# Tuning a minibinder against a Rhodococcus SMI1/KNR4 family protein

The target is an SMI1/KNR4 family protein from Rhodococcus.

Target sequence: MTTSITDVLNAYFSGQQTHISTHPRQPVGDATLFDPPCEIPGIAENWDLDALPDDLLNLWTSTAECRLHHDNGLRRESITLLSPSASKALTARELMFWGIDDRRLAKDDIIFGTLLVEPELLVFDPTRDEYTILLASMLEERKDWPVVGRNLADFLLRYRHSSSQNPWRASVVKPNSPRIGC

Starting binder sequence: FLSQEFIDELVEVYEKNKDEIEKIDTKRDKLKYLAEKILKDDSEIEKKVFDLLYENGLDDYIELRFPRGSSEKIVKRHIIQVVLAKALFNN

The two are predicted to dock like this:
């Protein structure tokens, strides 16, 4: 990985009005927000650092939690890249609700992001498969979830550069025969 | 998580709306339609859905899943959609 997570995130910072969120009633509208970085011990309270993907460690040591606003020409969008504790808690809650099986969430999946008004989740798949960032819908099965980034930096670049003609939700792998196992 | 009695109740809501649902193309939009009907017309089922979250230790799920200041209507619709998906399409 040659592209720094910090460099990708800084592109959002320079192009947008940025607020540090200090007030729960503050409008969540069009601002990109960055919380201060986590320290390593704070990440280790929730995650085994030896098993944690480097990109998530680099994200959380850059910002504990952030919201990335994007106007993609169709509508305004926001995603939240969750803190280490929120990511751990939400992953646990989704596994509790759906159960552990390979049709949706797998045991080692990490939910690291949420969308503002959409039910989908951003999932880090830590397997050695080529495609590691999934746009998960619990209304669909895992085999039908689009791969939206080869890694976290790739996803963030795709999201930043997306438009109506080049949407970030499109899978980086075109399906040969969609939904065969359905 | 879901009792068979509650699953059967949710299936009945689906069957009562089957004619409209069959006109809808996607599973996502079918579930959105049903969740909106429940929010509009069936406060008892709405209450059961949220009681289920509470009883299963999922009471903080809403704060984890949704940004601060999210619309209560959108949050409720999403939660009901997820429960409907588990009841109607998980098996």
């Amino acid at each position: 990985m040659t592209t720094s997570i910090t460099d990708v995130l800084n592109a959002y910072f320079s192009g947008q009005q940025t607020h540090i969120s200090t007030h729960p009633r503050q409008p969540v509208g069009d601002a990109t927000l960055f919380d201060p970085p986590c320290e390593i011990p704070g990440i280790a309270e929730n995650w085994d650092l030896d098993a944690l993907p480097d990109d998530l460690l680099n994200l959380w040591t850059s910002t504990a939690e952030c919201r990335l606003h994007h106007d993609n020409g169709l509508r305004r969008e926001s995603i939240t890249l969750l803190s280490p504790s929120a990511s751990k808690a939400l992953t646990a809650r989704e596994l509790m609700f759906w159960g552990i099986d390979d049709r949706r969430l797998a045991k080692d999946d990490i939910i690291f992001g949420t969308l503002l008004v959409e039910p989908e989740l951003l999932v880090f798949d830590p397997t050695r498969d080529e495609y590691t960032i999934l746009l998960a819908s619990m209304l669909e099965e895992r085999k039908d979830w689009p791969v939206v980034g080869r890694n976290l930096a790739d996803f963030l670049l795709r999201y930043r550069h997306s438009s109506s003609q080049n949407p970030w939700r499109a899978s980086v792998v075109k399906p040969n025969s969609p939904r065969i196992g359905c | 998580f879901l009792s068979q009695e509650f699953i059967d109740e949710l299936v009945e809501v689906y069957e009562k709306n089957k004619d409209e649902i069959e006109k809808i193309d996607t599973k996502r939009d079918k579930l959105k339609y049903l969740a909106e009907k429940i929010l509009k017309d069936d406060s008892e089922i709405e209450k059961k859905v949220f009681d289920l979250l509470y009883e299963n230790g999922l009471d903080d799920y809403i704060e984890l899943r949704f940004p601060r200041g999210s619309s209560e209507k959108i949050v409720k619709r999403h939660i009901i959609q997820v429960v409907l998906a588990k009841a109607l399409f998980n098996n």

All structures and outcomes here are computed predictions, untested at the bench.

## 1. Position 85

With A to V at position 85, predicted binding appears enhanced. Alanine, in the binder's helix 5, rests against target L139, while valine also reaches target W98. The branched side chain probably fills the space between these hydrophobic residues better. This variant becomes the parent sequence.

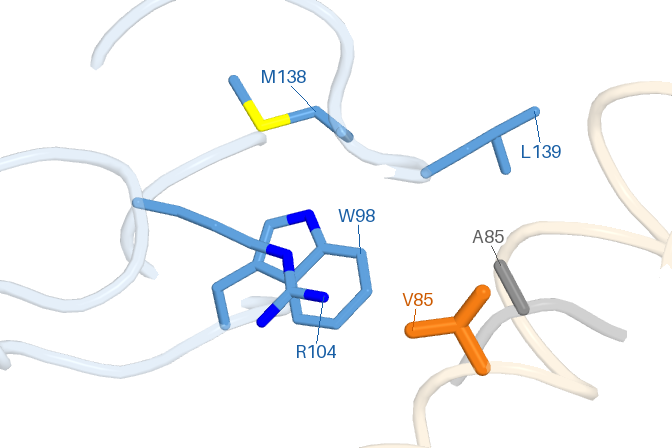
A to V at position 85, with the old side chain gray, the new one orange, and target W98, R104, M138 and L139 blue. Here and below, any dashes link polar atoms that lie close in one sampled model; the text counts only contacts that most of the models share.

## 2. Position 74

The modelled interaction suffers with I to T at position 74. This helix 5 isoleucine only grazes target V117, and the smaller, polar threonine makes no lasting contact. Even a light hydrophobic touch may be useful, or threonine may suit the helix less well. Isoleucine stays.

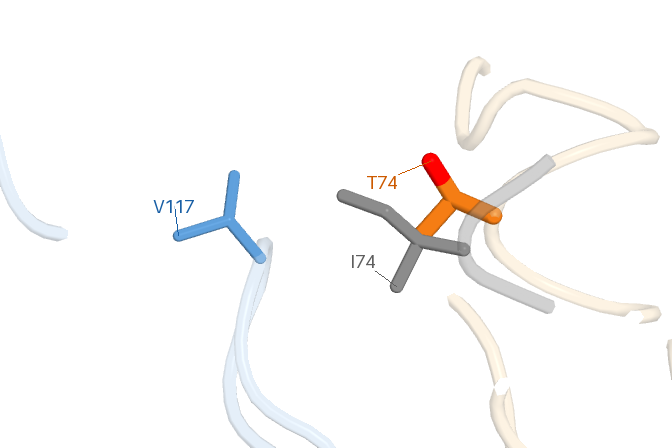
I to T at position 74, beside target V117.

## 3. Position 90

Introducing N to Y at position 90 is expected to lower binding. This loop asparagine has a hydrogen bond to target R104 and a backbone hydrogen bond to target R103. Tyrosine keeps the former, loses the latter and packs against target W98 and R104. Elsewhere, binder R65 trades its salt bridge to target E94 for bonds to the target backbone. The additions apparently do not repay the losses, and the mutation is dropped.

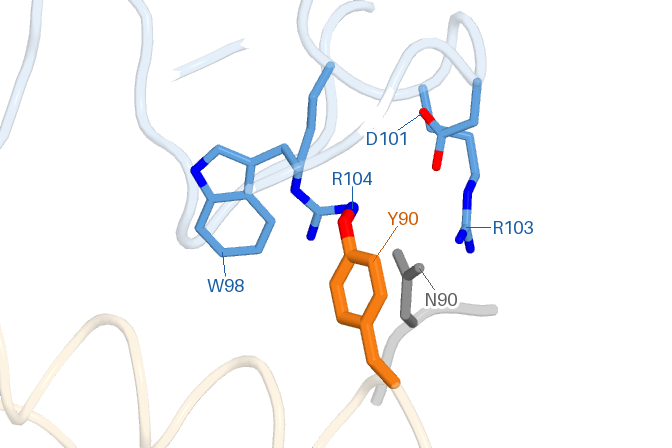
N to Y at position 90, with target W98, R103 and R104.

## 4. Positions 4, 18 and 82

When Q to K at position 4, K to R at position 18 and V to K at position 82 are introduced, the predicted complex is tighter. Positions 4 and 18, in helix 1, have no stable target contact before or after. In helix 5, lysine preserves valine's packing against target F97 and W98 and adds a salt bridge to target E94. A hydrocarbon stem with a charged tip suits aromatics beside an acid, though no variant isolates this mutation. All three enter the parent sequence.

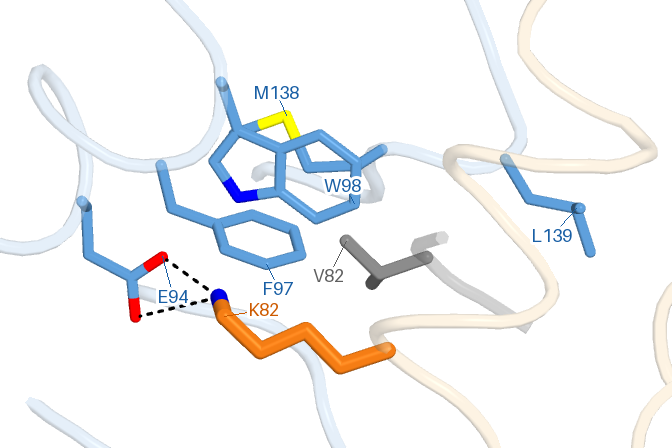
V to K at position 82, with target E94, F97 and W98.

## 5. Positions 64, 65 and 85

Applied to the parent sequence, L to F at position 64, R to T at position 65 and V to F at position 85 strongly disfavor predicted binding. Binder R65, in helix 4, lies against target L90, T114 and L121 and hydrogen bonds to the backbone of target L115 and E118. Short threonine loses nearly all of this. Binder F64 exchanges target L90 for A86, and binder F85 exchanges target M138 for R104. Losing arginine is a plausible cause, but the effects cannot be separated. None is kept.

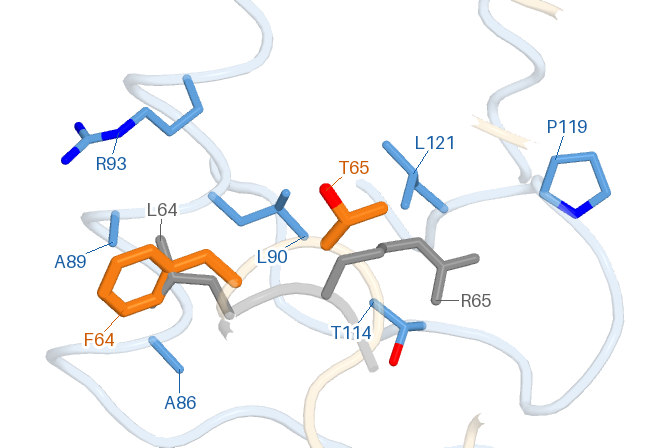
R to T at position 65 and L to F at position 64, with target A86, L90, T114 and L121.

## 6. Position 86

As I read the prediction, K to I at position 86 is a large loss for binding. This helix 5 lysine lies along target F97 and W98 and hydrogen bonds to the F97 backbone. Isoleucine, whose side chain cannot donate that bond, retains only the F97 packing. Reach and a polar tip may both matter, and lysine remains.

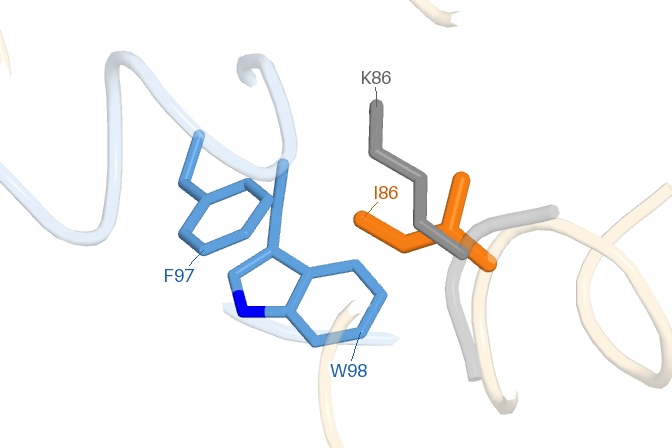
K to I at position 86, with target F97 and W98.

## 7. Positions 64, 67 and 86

In the presence of L to V at position 64, P to E at position 67 and K to L at position 86, modelled binding appears diminished. Valine makes only glancing contacts where leucine packed against target A89 and L90. In the binder loop, glutamate gives up proline's contact with target L116. Binder L86 still meets target F97 and W98 but lacks the hydrogen bond. Each loss could contribute, and the variant is set aside.

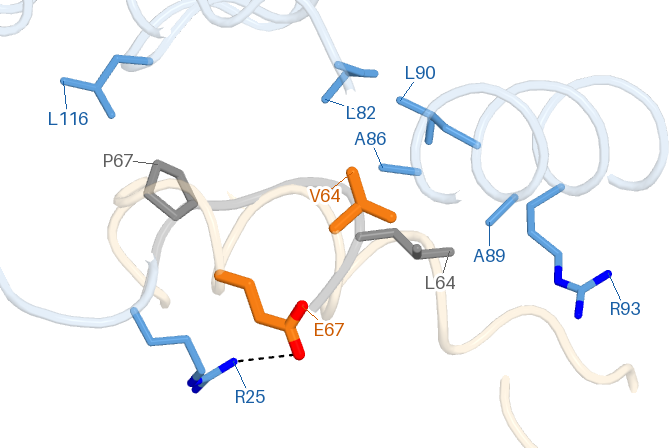
L to V at position 64 and P to E at position 67, with target R25, A89, L90 and L116.

## 8. Position 69

The computed interaction suffers with G to M at position 69. Unlike the loop glycine, methionine reaches target V117. However, binder P67 leaves target L116, binder R65 loses its bond to target L115, and binder R68 approaches the similarly charged target R67. The new contact seems to come at the price of a disturbed loop. Glycine is retained.

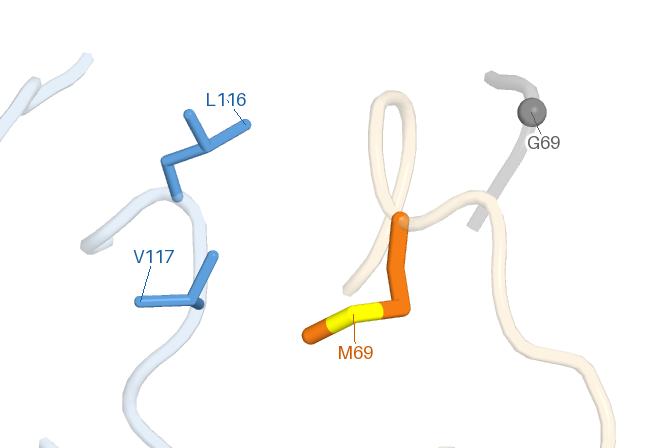
G to M at position 69 near target L116 and V117, with the old binder overlaid on the new pose.

## 9. Positions 1, 67 and 68

Introducing F to M at position 1, P to R at position 67 and R to F at position 68 is predicted to lower binding. All three sit in loops. Methionine preserves contact with target F97, arginine swaps target L116 for a salt bridge to target E65, and phenylalanine finds new packing on target E65, T80, L82 and A86. Binder R65 meanwhile loses target L90 and L115, suggesting that the new contacts are worth less than those displaced. The parent sequence stands.

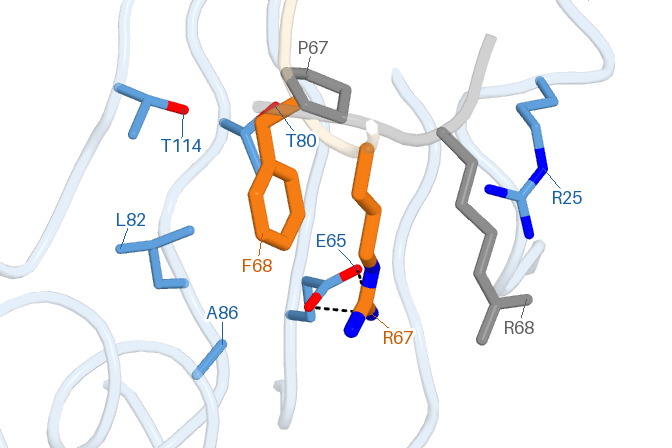
R to F at position 68 and P to R at position 67 near target E65, T80 and L82, with the old binder overlaid on the new pose.

## 10. Position 61

When Y to F at position 61 is introduced, the modelled complex is much weaker. The ring, in helix 4, still packs against target L90 and E94 and now meets R93, but the hydrogen bond to E94 is gone. Since only a hydroxyl is removed, that bond is probably important. Tyrosine stays.

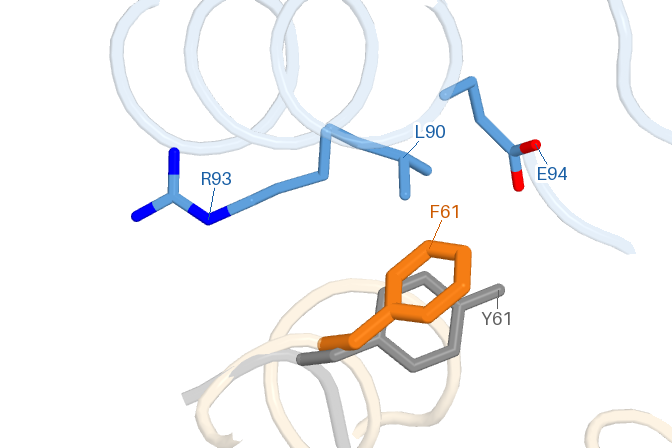
Y to F at position 61, with target L90, R93 and E94.

## 11. Position 82

Applied to the parent sequence, K to R at position 82 strongly disfavors predicted binding. Arginine keeps the salt bridge to target E94 and the aromatic packing, and adds target M138, so its own contacts do not explain the result. Its bulkier tip may unsettle other positions, as binder R65 and P67 lose target L115 and L116, respectively. Lysine is kept.

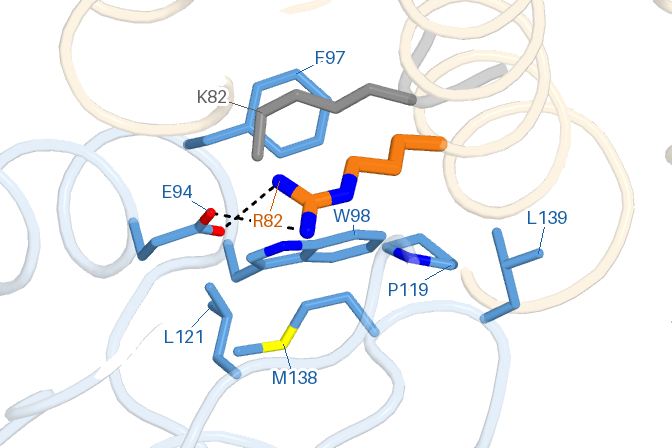
K to R at position 82, with target E94, F97, W98 and M138.

## 12. Position 86

The way I see it, K to N at position 86 is a large predicted loss for binding. Asparagine keeps the hydrogen bond to the backbone of target F97 but no longer packs against F97 or W98. Taken with the isoleucine variant, this suggests that the site needs both the bond and a long stem. The mutation is discarded.

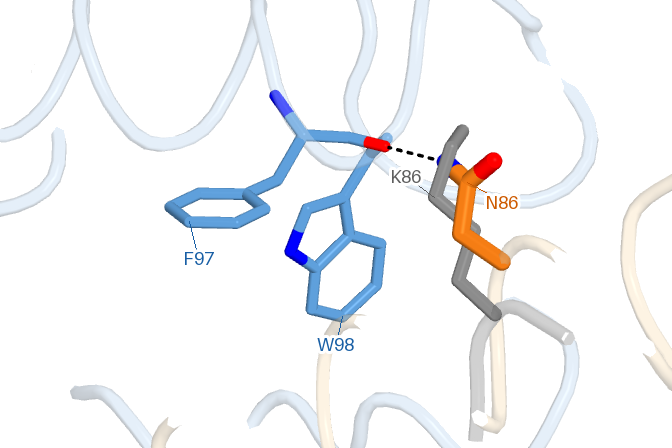
K to N at position 86, with target F97 and W98.

## 13. Positions 65, 82 and 86

With R to E at position 65, K to M at position 82 and K to E at position 86, predicted binding appears greatly diminished. The binder cannot be placed reliably, so its new contacts are unknown. The replacements lack the positive tips that engaged target E94 and the target backbone, a likely collective cause. None is carried forward.

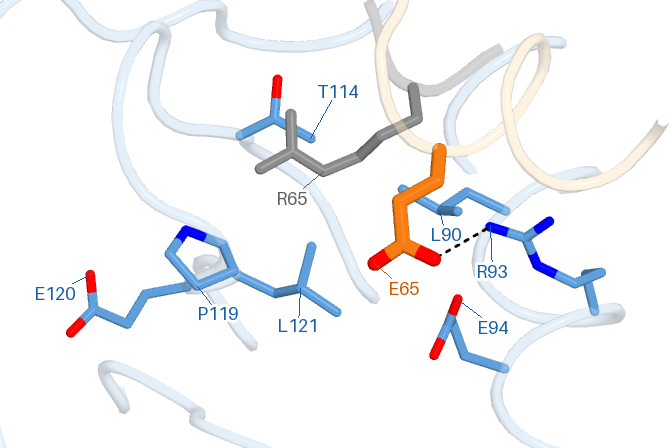
R to E at position 65, with target L90, E94, T114 and E120.

## 14. Positions 31, 58 and 60

The modelled interaction is essentially unaffected by L to A at position 31, L to K at position 58 and D to E at position 60. Alanine in helix 2 loses target L139, and the loop lysine loses target R93, M96 and F97. Glutamate in helix 4 preserves the salt bridge to target R93. These leucines may be dispensable, or new contacts, such as binder R28 against target L139, may compensate. The parent sequence is unchanged.

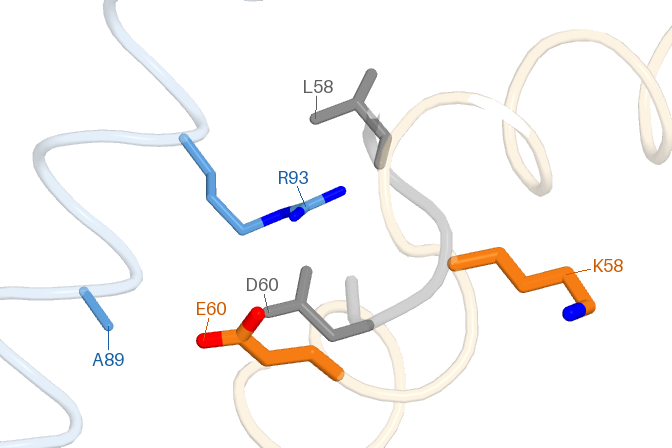
L to K at position 58 and D to E at position 60 near target A89 and R93, with the old binder overlaid on the new pose.

## 15. Position 90

Introducing N to W at position 90 is expected to raise binding. Tryptophan gives up asparagine's hydrogen bond to target R104, but spreads across target W98, R104 and M138 and hydrogen bonds to the M138 backbone. Tyrosine, tried in an earlier parent sequence, did not engage M138, so the larger ring and its NH may make the difference. The mutation joins the parent sequence.

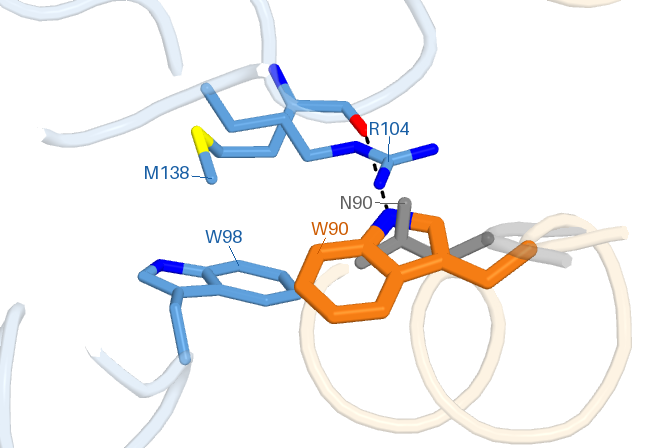
N to W at position 90, with target W98, R104 and M138.

## 16. Position 66

When F to A at position 66 is introduced, the predicted complex is much weaker. This loop phenylalanine merely brushes target L116, and alanine has no persistent contact. Its neighbors change too: binder R65 loses its bond to target E118, and binder P67 leaves target L116. The ring, which is retained, may therefore brace the binder's own loop.

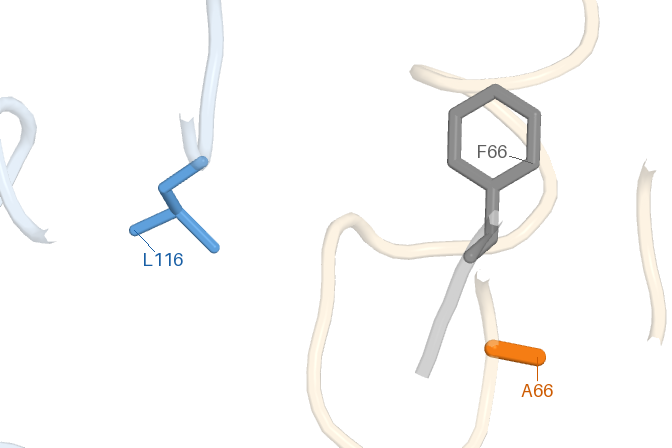
F to A at position 66, beside target L116.

## 17. Positions 64, 65 and 90

Applied together, L to F at position 64, R to F at position 65 and W to N at position 90 strongly disfavor computed binding. Binder F64 leaves target A89 for L82 and A86. Binder F65 packs against target L90 and T114 without arginine's bonds to the backbone. Binder N90 hydrogen bonds to target R103 and R104 but lacks tryptophan's packing. Several losses probably combine, and the variant is dropped.

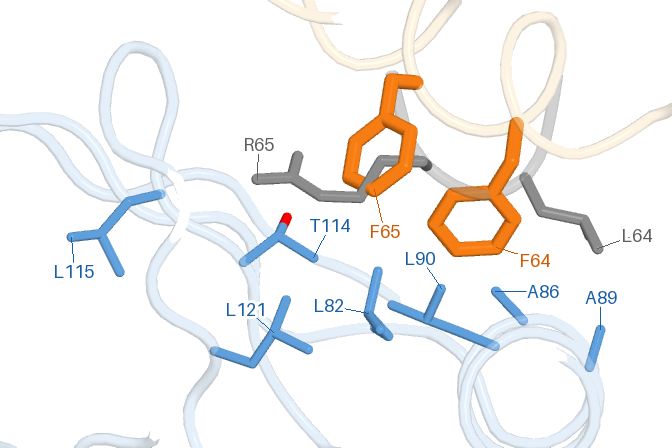
R to F at position 65 and L to F at position 64, with target L82, A86, L90 and T114.

## 18. Positions 57, 65 and 86

I read G to F at position 57, R to M at position 65 and K to E at position 86 as a large loss for predicted binding. The binder shifts on the target. The loop phenylalanine packs against target M96 and F97, where glycine made little contact, and glutamate pairs with target R104. Yet positions 65 and 86 lose their bonds to the backbone of target L115, E118 and F97, which may outweigh those gains. None is kept.

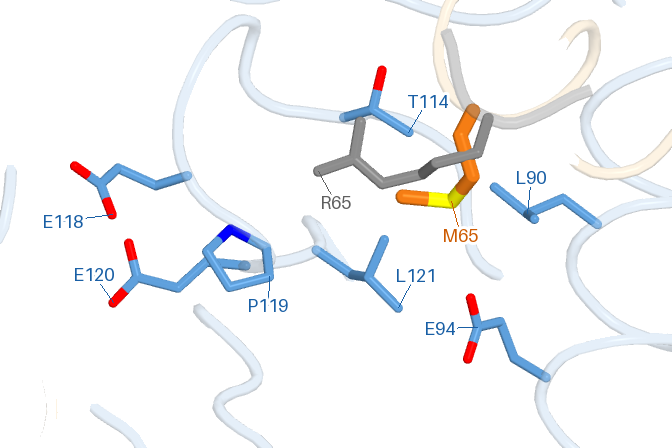
R to M at position 65, with target L90, T114, E118 and L121.

## The resulting design

The best design carries Q to K at position 4, K to R at position 18, V to K at position 82, A to V at position 85 and N to W at position 90. Its predicted binding is far better than that of the starting binder.

Final sequence: FLSKEFIDELVEVYEKNRDEIEKIDTKRDKLKYLAEKILKDDSEIEKKVFDLLYENGLDDYIELRFPRGSSEKIVKRHIIQKVLVKALFWN

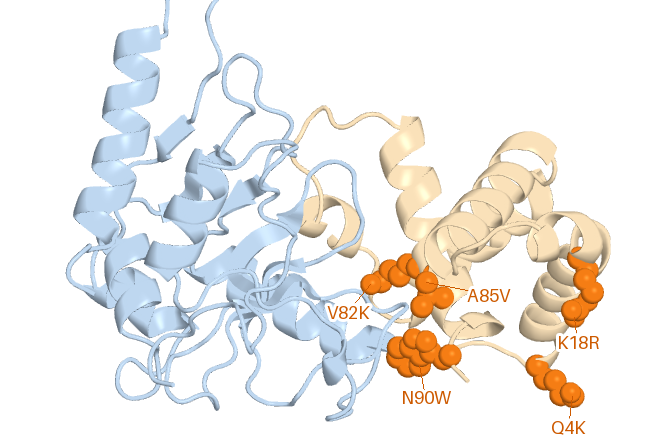
The final complex, with the target pale blue, the binder pale orange and side chains that differ from the start as orange spheres.

## What this target wants from a binder

The predictions favor side chains that pack and make a polar bond at once. Binder Y61 and K82 engage target E94 while resting on nearby hydrophobic residues. Binder R65 and K86 use long stems and hydrogen bond donors to reach the target backbone at L115, E118 and F97, although R65 is only ever mutated alongside other positions.

Around target W98, M138 and L139, the predictions favor a compact hydrophobic valine at binder position 85 and tryptophan at 90. They also favor keeping binder F66, G69 and I74, and probably P67, near target L116 and V117. Binder positions 31, 58 and 60 appear more tolerant.

They argue against removing polar tips, shortening the stems behind them, or gaining peripheral contacts at the expense of the loop after binder R65. Even conservative mutations, such as Y to F at position 61 or K to R at position 82, carry a large predicted cost.